# Fitting a minibinder to an AraC family regulator

The target is a transcriptional regulator of the AraC family from Enterobacteriaceae, possibly just one domain of the protein.

Target sequence: MDALCQEFGLARRTLQRGFAEYTGVSPQHYLARVRLLQARYLLRFSDLNIHAVAERCGFGDVSYFSRAFRRQFGISPNQCR

The site is mostly helical and mixes aromatic and aliphatic side chains with several arginines. The binder is a 74-residue miniprotein that faces it with helices 1 and 3.

Starting binder: SSEEERERRKRIFLRLLDSLLEIFVEAQETGDKKKAVKALKALEEVYDKLFPNASPARTAEFKNFIADLIELIQ

A model of the two together, with the target as the first chain:
Amino acid sequence: MDALCQEFGLARRTLQRGFAEYTGVSPQHYLARVRLLQARYLLRFSDLNIHAVAERCGFGDVSYFSRAFRRQFGISPNQCR
Amino acid sequence: SSEEERERRKRIFLRLLDSLLEIFVEAQETGDKKKAVKALKALEEVYDKLFPNASPARTAEFKNFIADLIELIQ
Repeated sequence: MDALCQEFGLARRTLQRGFAEYTGVSPQHYLARVRLLQARYLLRFSDLNIHAVAERCGFGDVSYFSRAFRRQFGISPNQCR
Repeated sequence: SSEEERERRKRIFLRLLDSLLEIFVEAQETGDKKKAVKALKALEEVYDKLFPNASPARTAEFKNFIADLIELIQ
């Protein structure tokens, strides 16, 4: 059996539990940094528009996403493409 | 067509990327460095399988992304 398929199934359930446990407790700064790194990669890898990238990376507000992105990388999401 | 196949591989990669990054984040939040490293290695294996003919530029972008994630591991 492909070990990746096994890890994929486990990962989904683990994340669902982890999200519930970390709501309001976990270090949000660390999580946001990972999501912004993911966003920068997606902007360069894919043709997803800025709203789609923000949504996929867990940002519900595009304006907030754009400000956080610029704060971390020094350029806007549009400039990063 | 070959364009349709490339788009399908991108969709597969994006779904696996989401899942493996979720494992990475959870592992980092719980202090499980070995699981975090394992998640990054799995992501590299998936990339290599799906994009064996990736250009040097695209491969470098992916490797830089991985390097950025490795910097977060303490």

All structures and outcomes here are computed predictions, and none comes from an experiment. Each mutant is compared with the baseline, the best design so far. Swaps are always in the binder, and residues belong to the binder unless marked as the target's.

## Along helices 1 and 3

What does Asp18Tyr do in helix 1?

Result: The mutant is inferior by the score. Asp18 forms a salt bridge with target Arg56 and a hydrogen bond with target Gln38. With tyrosine there is no reliable placement of the binder, plausibly because a neutral ring cannot replace the charge pairing.

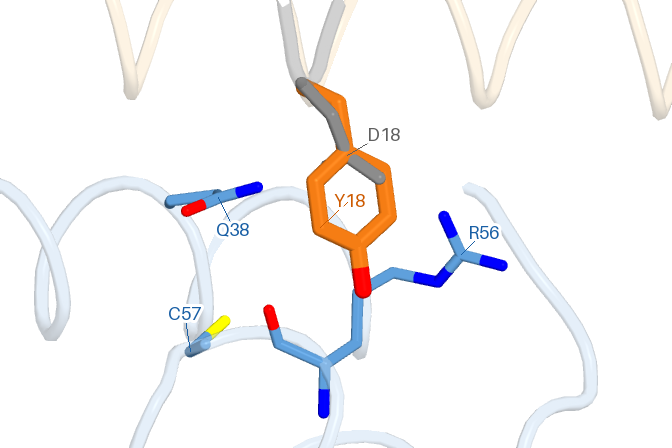
Asp18Tyr beside target Gln38, Arg56 and Cys57, with the old side chain gray, the new one orange and target residues blue. These views use one predicted model apiece and draw its polar contacts as dashes; only those that persist from model to model count as bonds in the text.

How does Gln28Ile/Arg58Val, one swap in each of these helices, compare?

Result: By the score, it is inferior. Gln28 lies against target Tyr30 and hydrogen-bonds to it, while Arg58 only grazes target Phe45. Isoleucine cannot make that side-chain bond, but the mutant's pose is uncertain and either swap could be responsible.

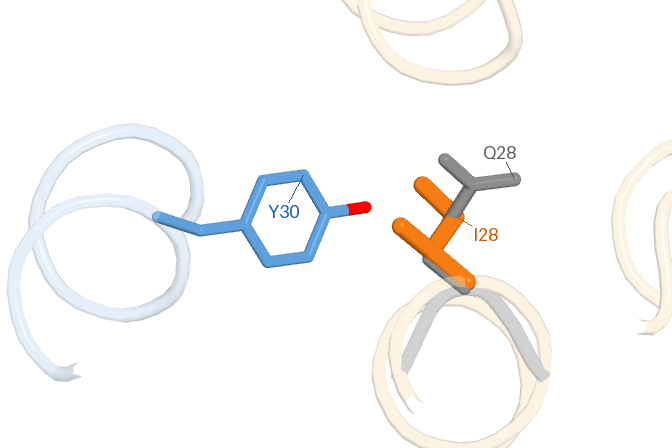
Gln28Ile next to target Tyr30.

What follows from Tyr47Trp/Arg58Pro, in helices 2 and 3?

Result: This pair is also inferior. Tyr47 just brushes target Tyr41, as Arg58 does target Phe45, so these slight contacts hardly explain why the mutant cannot be placed with confidence. Proline could disturb helix 3, though its effect is not isolated.

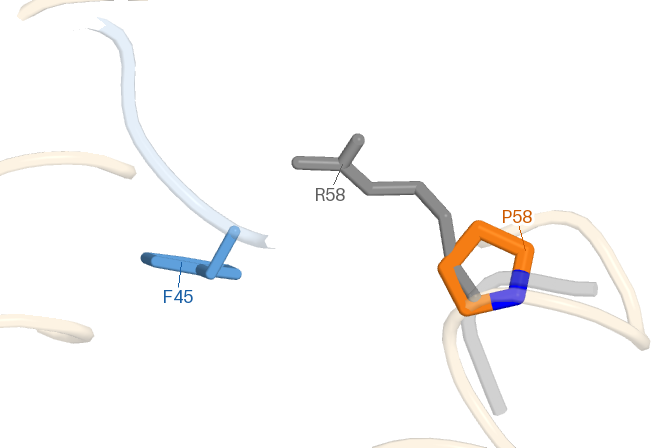
Arg58Pro near target Phe45.

How does Leu14Lys fare in helix 1?

Result: The score rates it inferior. Leu14 rests on target Phe45, and the lysine mutant has no dependable pose. A charged tip probably suits this hydrophobic contact less well than leucine's branched hydrocarbon.

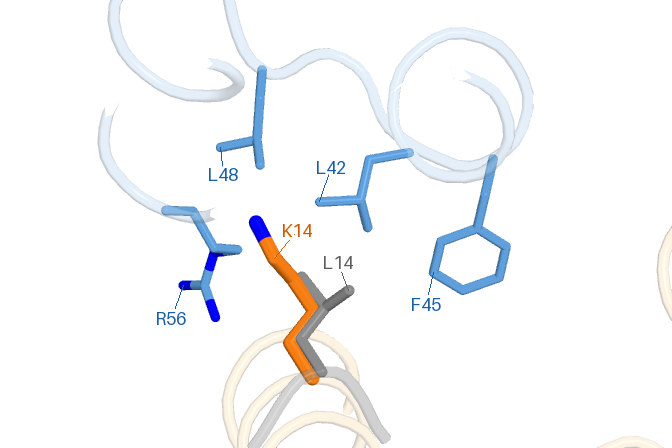
Leu14Lys among target Leu42, Phe45, Leu48 and Arg56.

What about Leu16Ile/Leu72Trp, in helix 1 and near the end of helix 3?

Result: The mutant is inferior to the baseline. Leu16 has no consistent contact with the target, whereas Leu72 nestles against target Tyr30, Arg33 and Val34. Tryptophan may crowd that spot, or isoleucine may unsettle helix 1. The docking is too uncertain to tell.

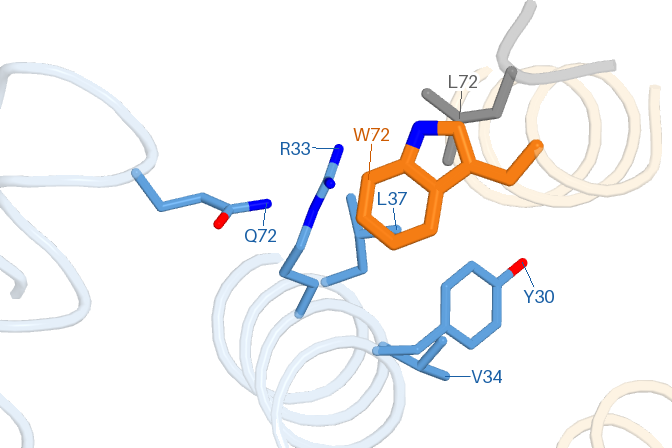
Leu72Trp with target Tyr30, Arg33, Val34 and Leu37.

How does helix 3 respond to Arg58Phe/Phe62Tyr?

Result: The outcome is inferior by the score, so the starting design remains the baseline. Phe62 leans on target Tyr41, and Arg58 skims target Phe45. No trustworthy pose emerges with the swaps. An added hydroxyl may fit poorly at 62, but the loss of arginine could matter too.

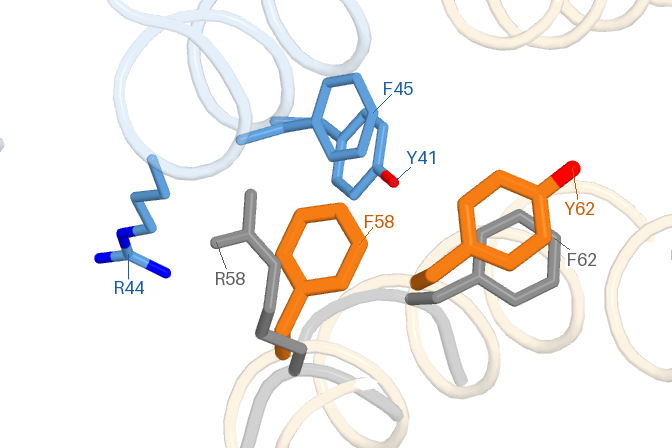
Arg58Phe/Phe62Tyr facing target Tyr41, Arg44 and Phe45.

## Around target Gln38 and Phe45

What happens with Leu21Ile/Lys38Val, in helices 1 and 2?

Result: The mutant is superior by the score. Ile21 sits against target Gln38 as leucine did, and binder position 38 makes no lasting target contact before or after. These contacts do not explain the gain, and neither swap is tested alone. Both enter the baseline.

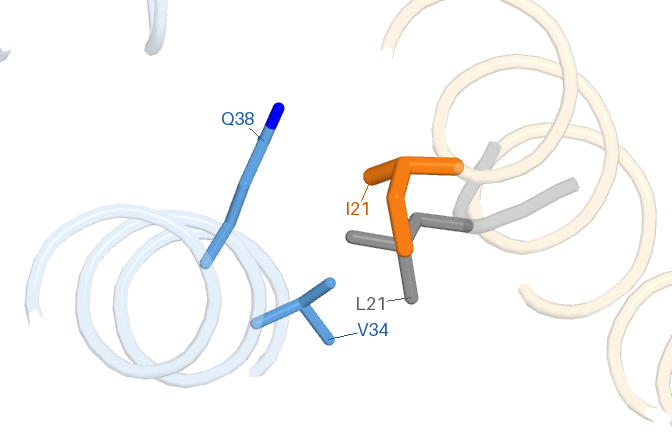
Leu21Ile beside target Val34 and Gln38.

Where does Leu14Trp/Arg58Glu, in helices 1 and 3, stand?

Result: It is far inferior. In this baseline, Leu14 touches target Phe45 and Arg58 hydrogen-bonds to the backbone of target Arg44. The mutant cannot be docked reliably. Tryptophan may be too bulky, and glutamate cannot donate a hydrogen bond as arginine does.

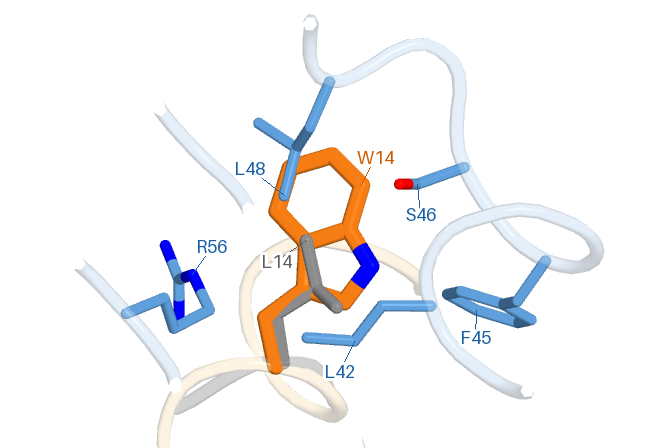
Leu14Trp near target Leu42, Phe45, Leu48 and Arg56.

What is the effect of Phe65Lys/Leu69Lys in helix 3?

Result: The score puts this mutant far below the baseline. Phe65 spans target Leu37, Gln38 and Tyr41, and Leu69 also meets target Leu37. The pose becomes uncertain, probably because the swaps put two charges on a largely hydrophobic patch beside target arginines.

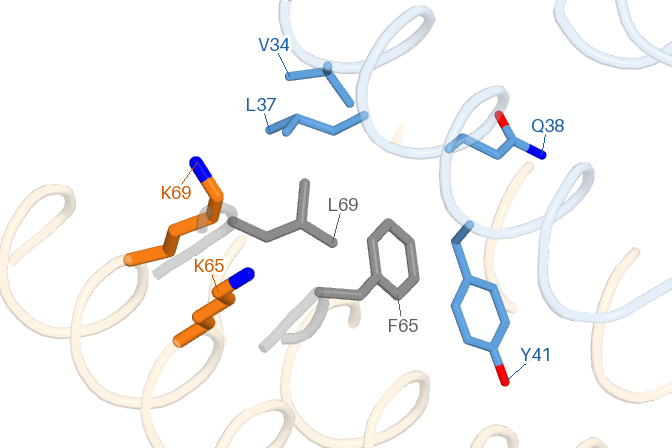
Phe65Lys/Leu69Lys opposite target Val34, Leu37, Gln38 and Tyr41.

And Leu14Asp in helix 1?

Result: Aspartate is far inferior by the score. It replaces the leucine lying on target Phe45 and leaves no convincing pose. Taken with the lysine and tryptophan mutants, this suggests that position 14 needs a nonpolar side chain of moderate size.

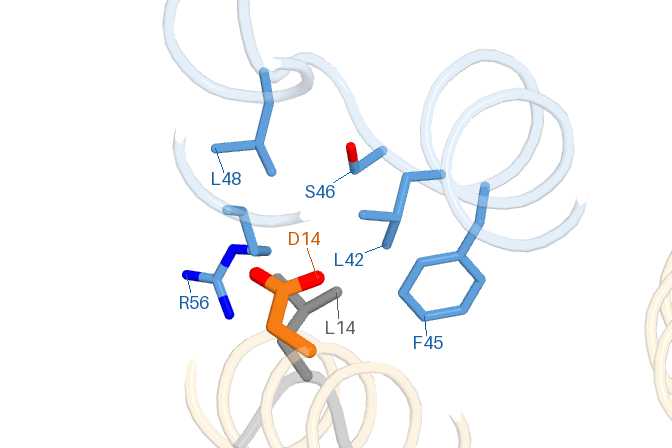
Leu14Asp near target Leu42, Phe45, Leu48 and Arg56.

How does Asp18Tyr/Val25Ala, both in helix 1, perform?

Result: It comes out far inferior, with no reliable pose. Tyrosine again removes the carboxylate that engages target Gln38 and Arg56, while alanine shortens a side chain touching target Leu31 and Val34. Asp18Tyr was unfavorable alone, so the cost of Val25Ala is unknown.

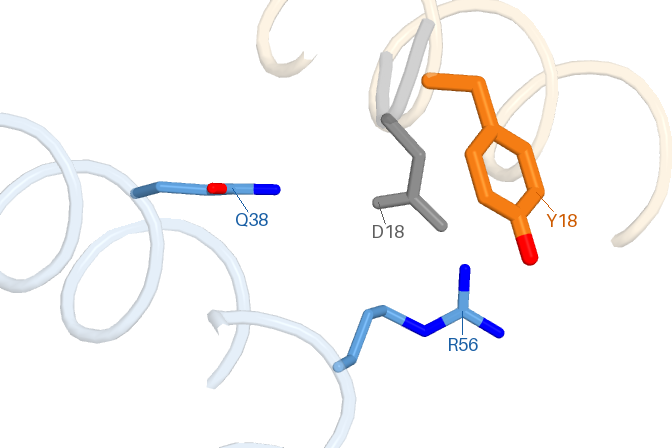
Asp18Tyr beside target Gln38 and Arg56.

What comes of Asp18Glu/Phe51Met, in helix 1 and the loop before helix 3?

Result: By the score, the pair is far inferior, and its placement is uncertain. Glutamate keeps the charge, but its extra length may misalign the contacts with target Gln38 and Arg56. Alternatively, flexible methionine may be a poor substitute for the ring of Phe51 against target Phe45.

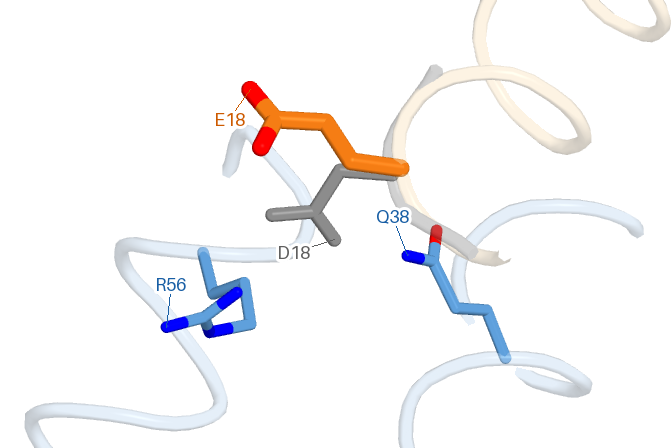
Asp18Glu beside target Gln38 and Arg56.

## From target Tyr41 to Tyr30

What does Phe62Leu do in helix 3?

Result: Leucine is superior by the score and joins the baseline. It keeps the contact with target Tyr41, so an aromatic ring is not required here. Elsewhere, Phe24 gains a backbone hydrogen bond with target Tyr30, while Gln28 loses its bond to that residue. Asp18 no longer presses against target Arg56, though their salt bridge persists, and Val25 loses touch with target Val34. The smaller side chain may let the helices settle differently.

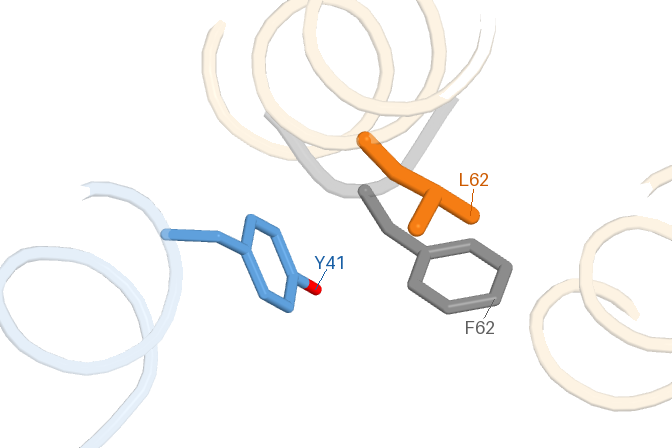
Phe62Leu against target Tyr41.

How does Asp18Ile/Phe65Leu, in helices 1 and 3, compare?

Result: The mutant is far inferior and cannot be placed confidently. Isoleucine cannot form the salt bridge to target Arg56, and leucine offers less surface than Phe65 to target Leu37, Gln38 and Tyr41. Either loss could account for the drop.

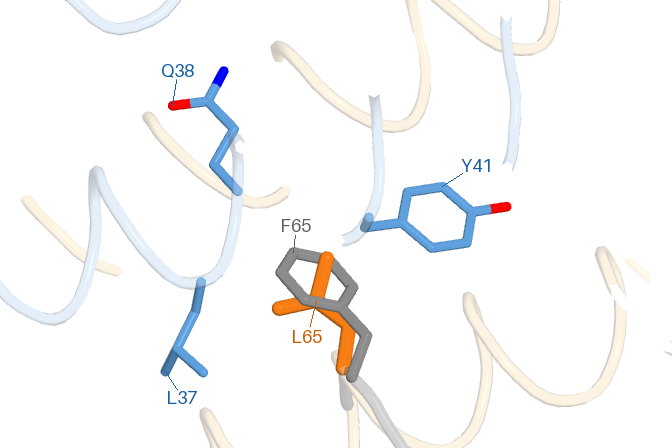
Phe65Leu facing target Leu37, Gln38 and Tyr41.

What about Asp18Phe alone in helix 1?

Result: The score marks it far inferior. The charge partner of target Arg56 is gone, and no dependable pose remains. As with tyrosine, an aromatic ring seems unable to stand in for aspartate.

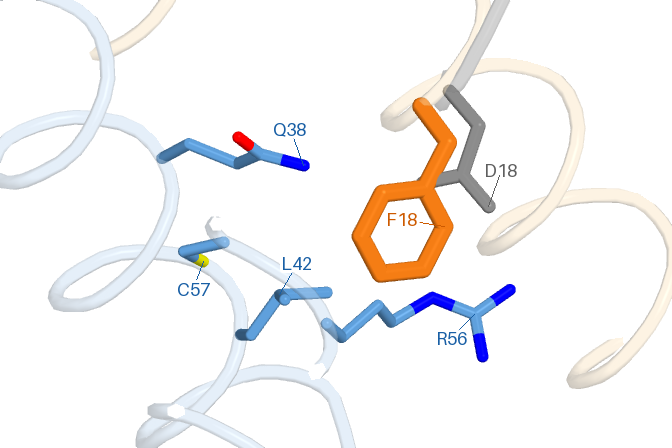
Asp18Phe among target Gln38, Leu42, Arg56 and Cys57.

How does helix 1 respond to Ile21Gln/Gln28Tyr?

Result: This mutant is superior by the score, and both swaps are carried forward. Ile21 rested on target Val34 and Gln38, whereas Gln21 hydrogen-bonds to target Arg35, Gln38 and the backbone of target Cys57. An amide both donates and accepts hydrogen bonds, which suits these polar neighbors.

Tyr28 keeps the contact with target Tyr30, adds one with target Pro27 and hydrogen-bonds to the backbone of target Val25. Its ring supplies a flat surface and its hydroxyl a polar tip. Leu17 also gains a backbone hydrogen bond with target Gln38, and Glu61 meets target Tyr41, while binder Val25 leaves target Leu31. The credit cannot be divided between the swaps.

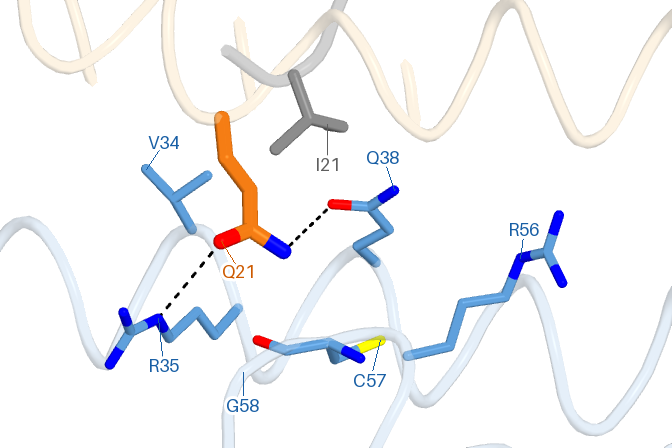
Ile21Gln with target Val34, Arg35, Gln38 and Cys57.

## Around target Arg40 and Arg56

What is the effect of Asp68Glu in helix 3?

Result: The two designs are about level by the score, and the baseline keeps Asp68. Either acid touches target Leu37 and forms a salt bridge with target Arg40, so this spot appears to tolerate the extra length. Binder Val25 regains contact with target Leu31, without evident benefit.

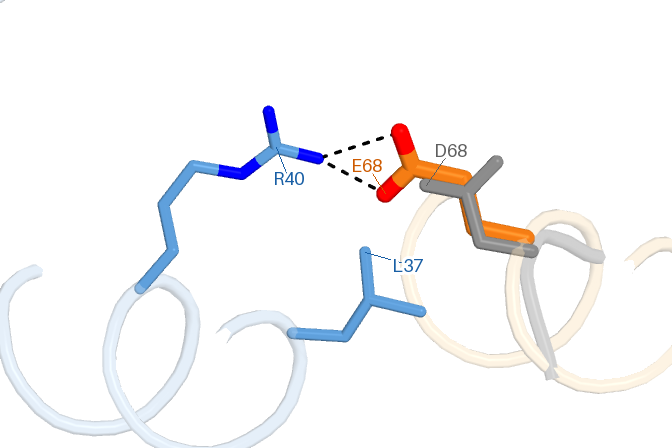
Asp68Glu beside target Leu37 and Arg40.

How does Asp18Phe/Leu72Phe, in helices 1 and 3, fare?

Result: It is far inferior by the score. Phe18 lies against target Leu42, Arg56 and Cys57, but the salt bridge is lost. Phe72 meets target Tyr30, Arg33 and Val34, just as leucine did. Gln21 adds packing against target Gln38, and Glu61 parts from target Tyr41. Given the earlier result for Asp18Phe alone, the missing charge pair is the likelier cause.

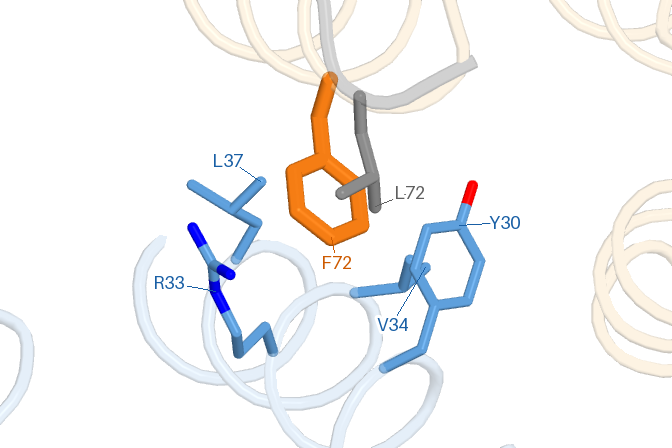
Leu72Phe with target Tyr30, Arg33, Val34 and Leu37.

What happens with Asp18Phe/Arg58Glu, in helices 1 and 3?

Result: The mutant is far inferior to the baseline, and the binder shifts on the target. Phe18 trades the salt bridge for contact with target Gln38, Leu42 and Cys57. Glu58 only grazes target Tyr41 and Arg44, without arginine's bond to the target backbone. Leu14 picks up target Tyr41 and Leu42, and Leu17 picks up target Leu37, but Gln21 loses its hydrogen bonds. The added packing apparently cannot make up for the lost polar contacts.

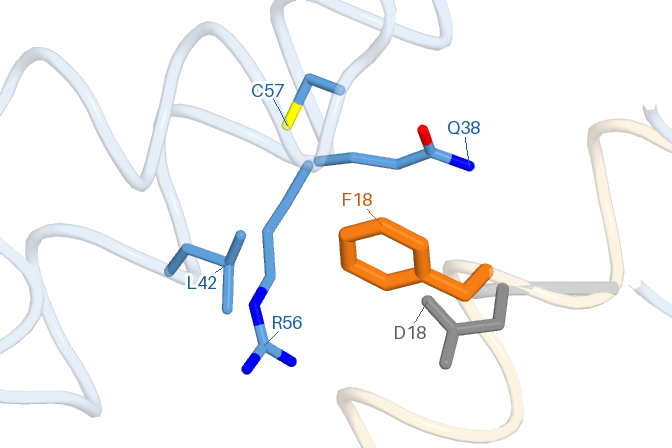
Asp18Phe near target Gln38, Leu42, Arg56 and Cys57.

## What this target wants

The best design overall is the start with Leu21Gln/Gln28Tyr/Lys38Val/Phe62Leu. It is far superior to the start by the score, and its interface is predicted with confidence, though real binding is untested.

Final binder: SSEEERERRKRIFLRLLDSLQEIFVEAYETGDKKKAVVALKALEEVYDKLFPNASPARTAELKNFIADLIELIQ

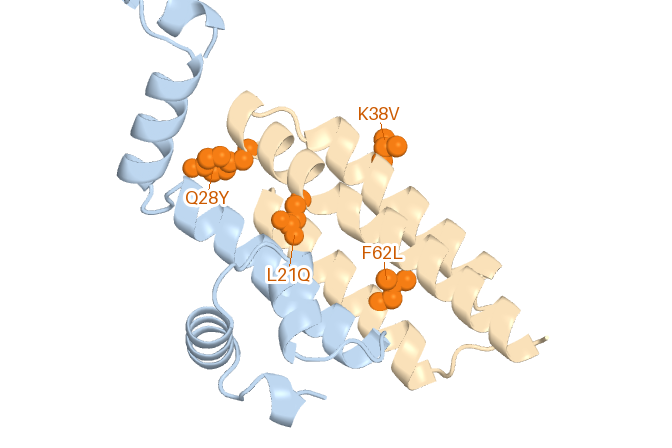
The final complex, with the target pale blue, the binder pale orange and side chains that differ from the start as orange spheres.

The predictions favor a hydrophobic face along helices 1 and 3. Phe13, Leu14, Leu17, Leu62 and the loop's Phe51 cover target Tyr41 and Phe45. Phe65 and Leu69 cover target Leu37, while Phe24 and Leu72 meet target Tyr30 and Val34. Leucine is preferred to phenylalanine at 62, though Phe13, Leu17 and Phe24 were never varied.

Around that face, the predictions favor well-placed polar groups: aspartate at 18 for target Arg56, either acid at 68 for target Arg40, and arginine at 58 for the backbone of target Arg44. They also favor glutamine at 21, for target Arg35, Gln38 and Cys57, together with tyrosine at 28, for target Pro27 and Tyr30.

The clearest changes to avoid are a charge at 14 and an aromatic ring at 18. Lysines at 65 and 69, larger rings at 14 or 72, and replacements for Arg58 also look unfavorable, though that evidence comes only from paired swaps.